# Fitting a nanobody to the helices of a hemerythrin-like protein

The target, a hemerythrin-like domain-containing protein from Actinomycetes, posed a problem of mixed chemistry. Its helices offered greasy side chains such as Pro55, Val58, Met106 and Ile107, but charged and polar groups lay among them, and a short loop at Gly51 and Met52 interrupted the surface. A binder had to cover the hydrocarbon without leaving polar atoms buried and unpaired.

Target sequence: MTTLAQALQQEHVDIDAGIDGEGTMLDAIAALRRHIYLEEELLFPPLREAGMLGPVMVMLLEHGQMWHLMDELEPILREDPADPRIGSLRRDLVAQIEAHNPKEEMILYPQADTALDEESSSELRDFLEAGSMPDGWVCDRA

Starting nanobody: DVQLQESGGGLVQAGGSLRLSCAASGSIDDFFYMGWWRQAPGKEREFVARIVDDDNTQLADSVKGRFTISIDSAENTLALQMNRLKPEDTAVYYCFAMDYDLYWGQGTQVTVSS

Folding the sequences together gives this model.
Amino acid sequence: MTTLAQALQQEHVDIDAGIDGEGTMLDAIAALRRHIYLEEELLFPPLREAGMLGPVMVMLLEHGQMWHLMDELEPILREDPADPRIGSLRRDLVAQIEAHNPKEEMILYPQADTALDEESSSELRDFLEAGSMPDGWVCDRA
Amino acid sequence: DVQLQESGGGLVQAGGSLRLSCAASGSIDDFFYMGWWRQAPGKEREFVARIVDDDNTQLADSVKGRFTISIDSAENTLALQMNRLKPEDTAVYYCFAMDYDLYWGQGTQVTVSS
């Protein structure tokens, strides 16, 4: 059985691979939006209650920046996957992710297995396995 | 750019004590999250302790009751007091701090002999 920290980090690995892959970027963007949703709605509230106000605030700000890039990338990818604008937008998104993920992996995720009570842990695990982001949801600082 | 430097590691017999210090090049009061991780050979990094202020600390269950984390604002250092050390505490101990960015030290070796 994987810990919450391990499961959350594995989603980062899978998303990053999809961003780098040919023809997989739209699916990876959808996975990244879903990952942001699970963090902001299921993970961050109990972490904030456990005293991680500052780290959570930084993650929320960075999610907004990443959300903006995804909003630019997604329609371009849907219209023309060969559009010359995709390359620079991909690099910008990757740079944002590379600055963002280590903070979550080293600071926030290790606390997930201790800060969440059994009910919250179960909800997060259920979402990791089969949950979907609600239509129309937008991250807090978008 | 902030730099963190650990000190105080070394070799100690089981049951002994060590005090680790982490000096910061910027003001330690500007961080909203600081702490210690450790990594034993062949294992993943393990959370040890974190502090926001003297009244808001957390220790891993494996060290609770034996370790104490504190901030000395006058010396601009973060400290980890380690008592009743066990061989399983043997690891490289890393100081970390976070403001809008994440900072790590280079680590200090702690070796606890039986």

All structures and outcomes here were computed rather than measured, with changes in binding judged by how a prediction rated each variant's interface. Residues are numbered sequentially along each chain, without an antibody numbering scheme.

In the starting model, the nanobody's CDR1 lay over the target's Met52 to Val58 stretch, CDR2 reached Ala50 and Gln111, and CDR3 and the framework covered the helix bearing Lys103, Met106 and Ile107.

## Tyr33Phe

Tyr33Phe, in CDR1, ranked lower than the starting design. Both rings rested against the target's Met52, Pro55 and Ile107. The mutation removed only a hydroxyl, which had no evident hydrogen bond to the target, so the contacts did not explain the decline.

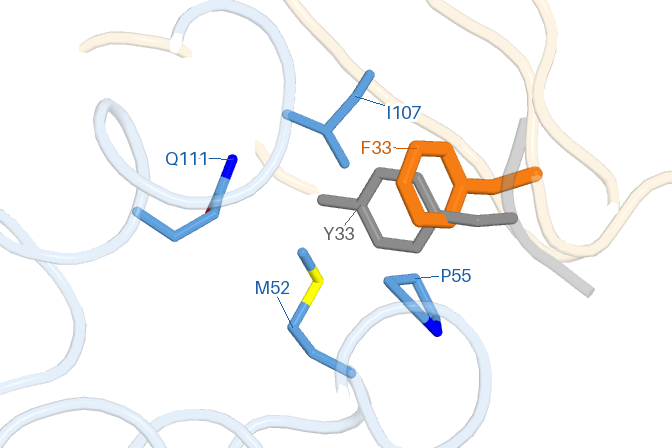
Tyr33Phe beside target Met52, Pro55, Ile107 and Gln111, with the old side chain gray, the new one orange and the target's residues blue. The close-ups each come from a single predicted structure, whose polar contacts are dashed; the text counts only contacts that most of the models share.

## Phe32Val + Tyr33Phe

The CDR1 pair Phe32Val + Tyr33Phe also scored below the start. Phe32 had covered the target's Gly54 and Val58, whereas the shorter valine reached only Gly54. Phe33 kept the tyrosine's partners, and CDR2 picked up contacts with target Gly51 and Met52. Uncovering Val58 may have cost something, but Tyr33Phe was already unfavorable alone.

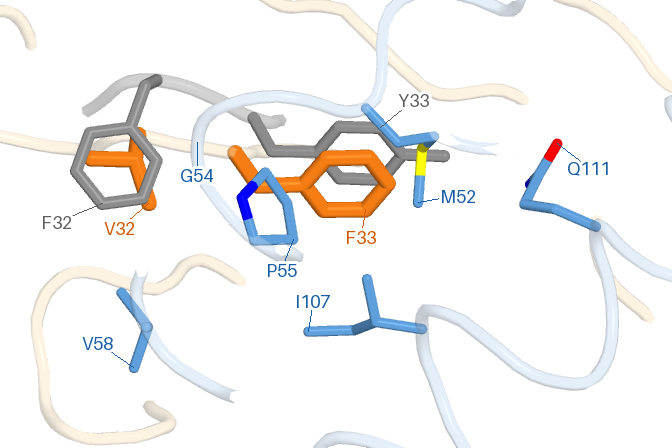
Phe32Val + Tyr33Phe with target Met52, Gly54, Pro55, Val58, Ile107 and Gln111.

## Asn56Thr

With Asn56Thr in CDR2, the modelled interface held level. Asparagine had only grazed the target's Gly51, and threonine made no lasting contact, so there was apparently little to lose. The binder's Leu102 added a contact with target Pro102, but the starting design remained the best so far.

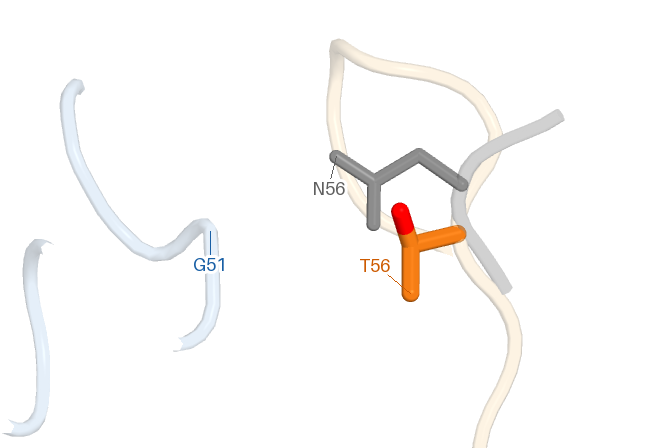
Asn56Thr near target Gly51.

## Leu102Glu

The modelled interface deteriorated sharply with Leu102Glu. This CDR3 leucine had nestled against the target's Lys103, Met106 and Ile107, and the glutamate mutant could not be placed with confidence. A carboxylate may have been costly beside Met106 and Ile107, despite the nearby lysine, though without a reliable pose that remained a guess.

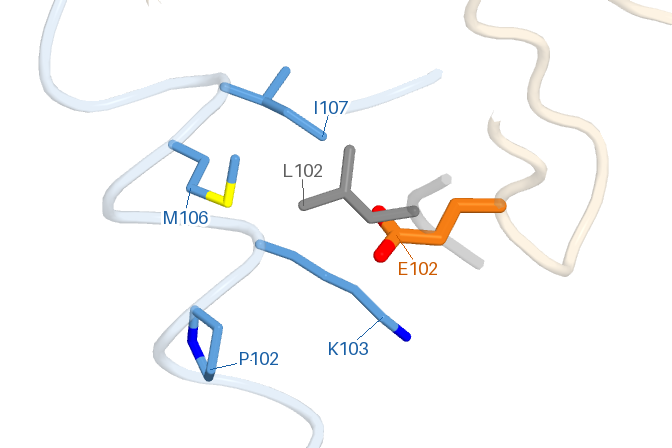
Leu102Glu with target Pro102, Lys103, Met106 and Ile107.

## Asp99Tyr

Asp99Tyr left the ranking essentially unchanged and was not kept. Although this CDR3 position lay between interface residues, both aspartate and tyrosine merely brushed the target's Val58. The added ring seemed to find little surface to cover.

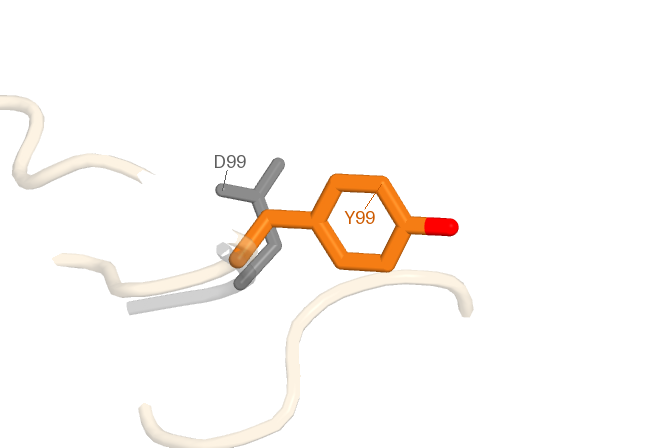
Asp99Tyr, with no target residue close enough to be drawn.

## Phe96Glu

Phe96Glu, at the base of CDR3, scored far below the starting design. The ring had leaned on the target's Ile107, and its replacement left the binding mode uncertain. Isoleucine cannot compensate a charge stripped of water, which plausibly made glutamate a poor neighbor.

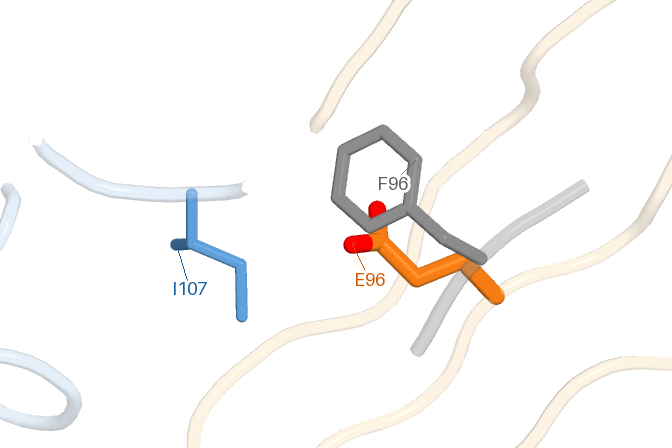
Phe96Glu beside target Ile107.

## Met98Arg + Tyr100Thr

Met98Arg + Tyr100Thr, both in CDR3, ranked much lower than the start. Met98 had stretched among the target's Pro55, Val58, Lys103 and Ile107, while Tyr100 covered Val58 and hydrogen-bonded through its backbone to Lys103. No dependable pose emerged for the mutant. Placing a positive charge in greasy surroundings near a lysine could have been responsible, as could losing the ring; neither mutation was tested alone.

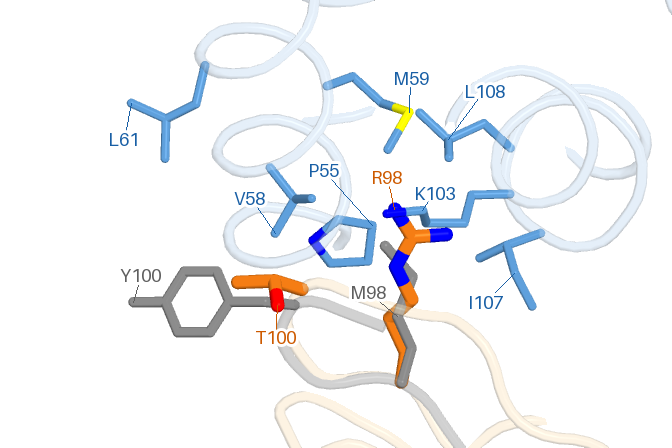
Met98Arg + Tyr100Thr laid onto the earlier design's pose, with target Pro55, Val58, Met59, Leu61, Lys103, Ile107 and Leu108.

## Met98Leu

Met98Leu scored below the starting design. Leucine retained the target's Pro55, Lys103 and Ile107 but no longer reached Val58. Methionine's longer, unbranched chain probably spanned the gap between the helices more easily, at least in this version of the nanobody.

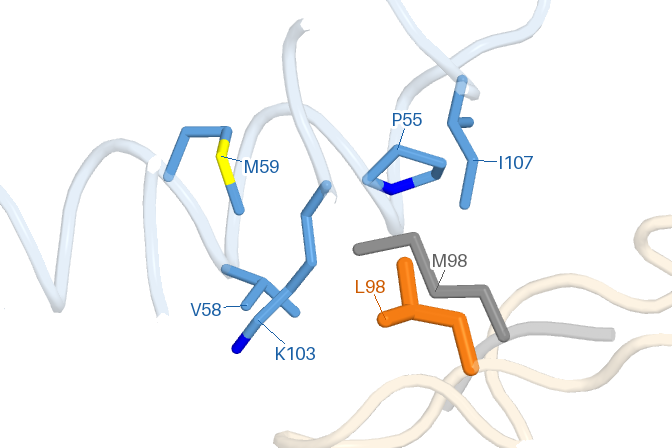
Met98Leu among target Pro55, Val58, Met59, Lys103 and Ile107.

## Tyr33Val

The modelled interface improved with Tyr33Val, which became the best design so far. Valine kept the target's Pro55 and Ile107 and gave up Met52, which the binder's Val52 now touched. The binder's Arg50 traded its hydrogen bond to the backbone of target Ala50 for bonds to the Ile107 backbone and Gln111.

Since phenylalanine here had ranked lower, shedding the hydroxyl was an unlikely explanation. Removing the whole ring may instead have let CDR2 settle differently.

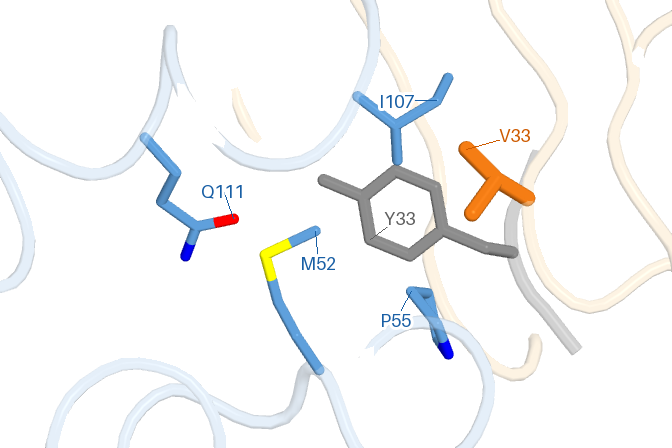
Tyr33Val with target Met52, Pro55, Ile107 and Gln111.

## Ile28Val

Ile28Val ranked alongside the best design so far and was dropped. Neither side chain at this CDR1 position had a persistent contact with the target, so trimming a carbon presumably left the interface undisturbed.

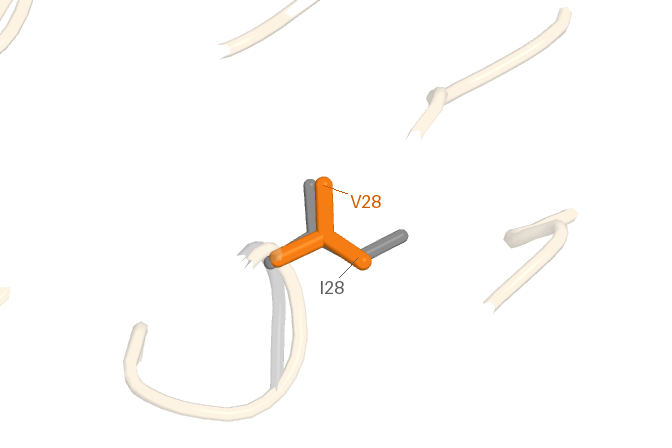
Ile28Val, with no target residue near enough to appear.

## Leu102Asp

Leu102Asp scored about level with the best design so far. Leucine had contacted the target's Pro102, Lys103, Met106 and Ile107, while aspartate only skimmed Lys103. Other contacts shifted: the binder's Trp37, Phe96 and Tyr100 gained target Ile107, Met106 and Leu61 respectively, while Phe32, Arg50 and Met98 lost some of theirs.

The shorter acid may have stayed clear of the greasy surface as its neighbors compensated. Glutamate had been tested before Tyr33Val, however, so either length or background could account for the contrast. Leucine was retained.

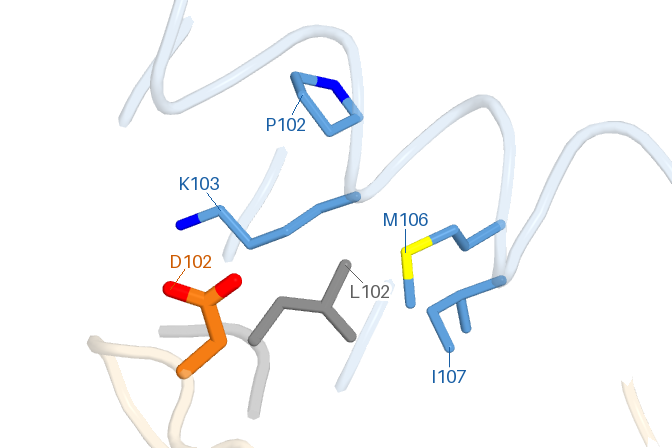
Leu102Asp with target Pro102, Lys103, Met106 and Ile107.

## Phe32Ile + Asp53Val

Phe32Ile + Asp53Val made no appreciable difference to the ranking and was not carried forward. In CDR1, isoleucine kept the target's Gly54 and Pro55 but lost the ring's reach to Met57 and Val58. In CDR2, valine gave up aspartate's hydrogen bonds to the backbone of target Leu53 and Gly54.

The binder's Arg50 and Val52 also shed contacts. These losses may have been offset as Phe47, Arg50 and Gln58 settled against target Pro110, Met52 and Gln111 respectively.

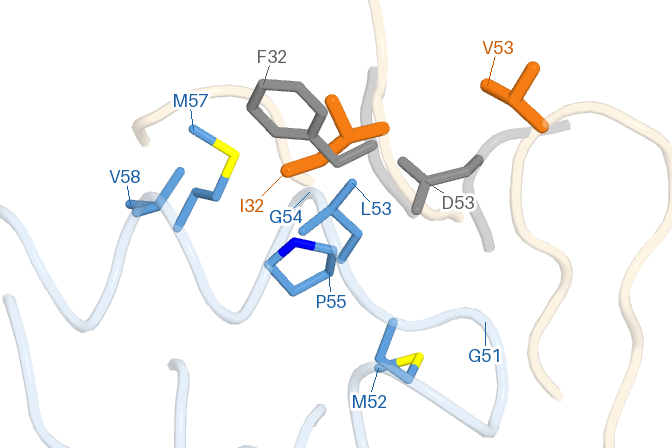
Phe32Ile + Asp53Val along the target stretch from Gly51 to Met57 and Val58.

## Val52Asn

Val52Asn, in CDR2, ranked far higher than the best design so far and replaced it. Valine had lain against the target's Met52 and Pro55, whereas asparagine hydrogen-bonded to the backbone of Gly51. Glycine leaves its peptide groups accessible, and an amide probably suited that loop better than a hydrocarbon did.

The change spread across the interface. The binder's Arg45 formed a salt bridge with target Glu105, Phe47 met Pro110, and Gln58 met Gln111. Meanwhile, binder Val33 lost its contacts and Arg50 released the target's Ile107 backbone. The gain came from this single mutation, though not necessarily from its hydrogen bond alone.

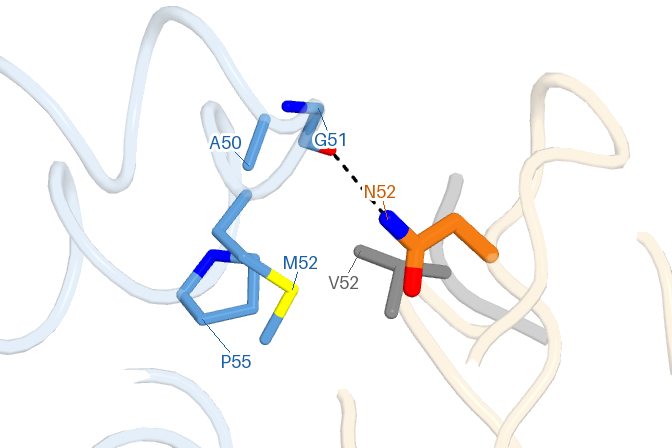
Val52Asn beside target Ala50, Gly51, Met52 and Pro55.

## Asp54Asn + Asn56Ser

Adding Asp54Asn + Asn56Ser to CDR2 improved the modelled interface, and both were kept. The old side chains had only grazed the target's loop region. Now binder Asn54 hydrogen-bonded to the backbone of target Gly51, while Ser56 bonded to the Ala50 backbone and sat against Gly51. The binder's Arg50 regained target Ala50 and Val33 regained Pro55, although the Arg45 salt bridge disappeared.

Unlike aspartate, asparagine can donate a hydrogen bond to a carbonyl, and a small serine may have fitted closer to the loop. Their separate contributions were not tested.

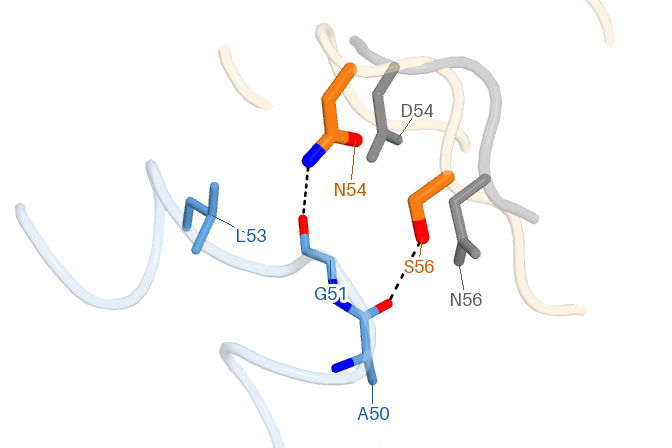
Asp54Asn + Asn56Ser near target Ala50, Gly51 and Leu53.

## Met98Leu

In this background, Met98Leu ranked about the same as the best design so far, and methionine stayed. Leucine again kept the target's Pro55, Lys103 and Ile107 while losing Val58. The same loss had accompanied a lower ranking earlier, so perhaps the remodelled CDR2 had made that reach less important.

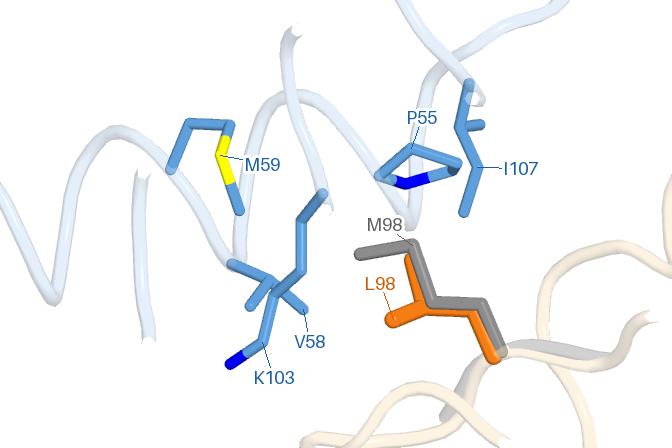
Met98Leu with target Pro55, Val58, Met59, Lys103 and Ile107.

## What this target wants from a binder

The best design carried Tyr33Val + Val52Asn + Asp54Asn + Asn56Ser. It ranked far above the start, with a confidently predicted interface.

Final nanobody: DVQLQESGGGLVQAGGSLRLSCAASGSIDDFFVMGWWRQAPGKEREFVARINDNDSTQLADSVKGRFTISIDSAENTLALQMNRLKPEDTAVYYCFAMDYDLYWGQGTQVTVSS

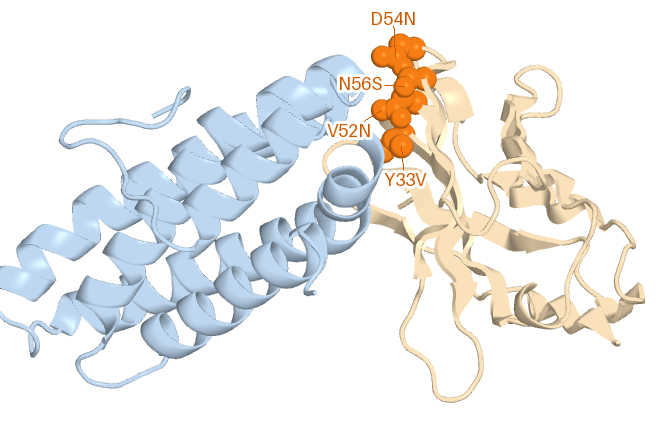
The whole final complex, with the target pale blue, the binder pale orange and the side chains that differ from the start as orange spheres.

The predictions favored neutral hydrogen-bonding side chains facing the target's Ala50 and Gly51 backbone: asparagine at binder positions 52 and 54 and serine at 56, supported by Arg50. Nearby, at binder position 33, they preferred a small valine to either aromatic ring tried.

Over the target's helices, they favored keeping hydrophobic cover. The binder's Phe32, Met98 and Tyr100 surrounded target Val58, while Phe96, Met98 and Leu102 enclosed Ile107. Framework Trp37, Arg45, Phe47 and Trp104 covered the target's Met106 and Pro110 region, though these positions were never varied.

The changes to avoid were glutamate at binder position 96 or 102 and the Met98Arg + Tyr100Thr pair. Aspartate at 102 and leucine at 98 were tolerated in later backgrounds without predicted benefit, and the substitutions at peripheral binder positions 28 and 99 gained nothing.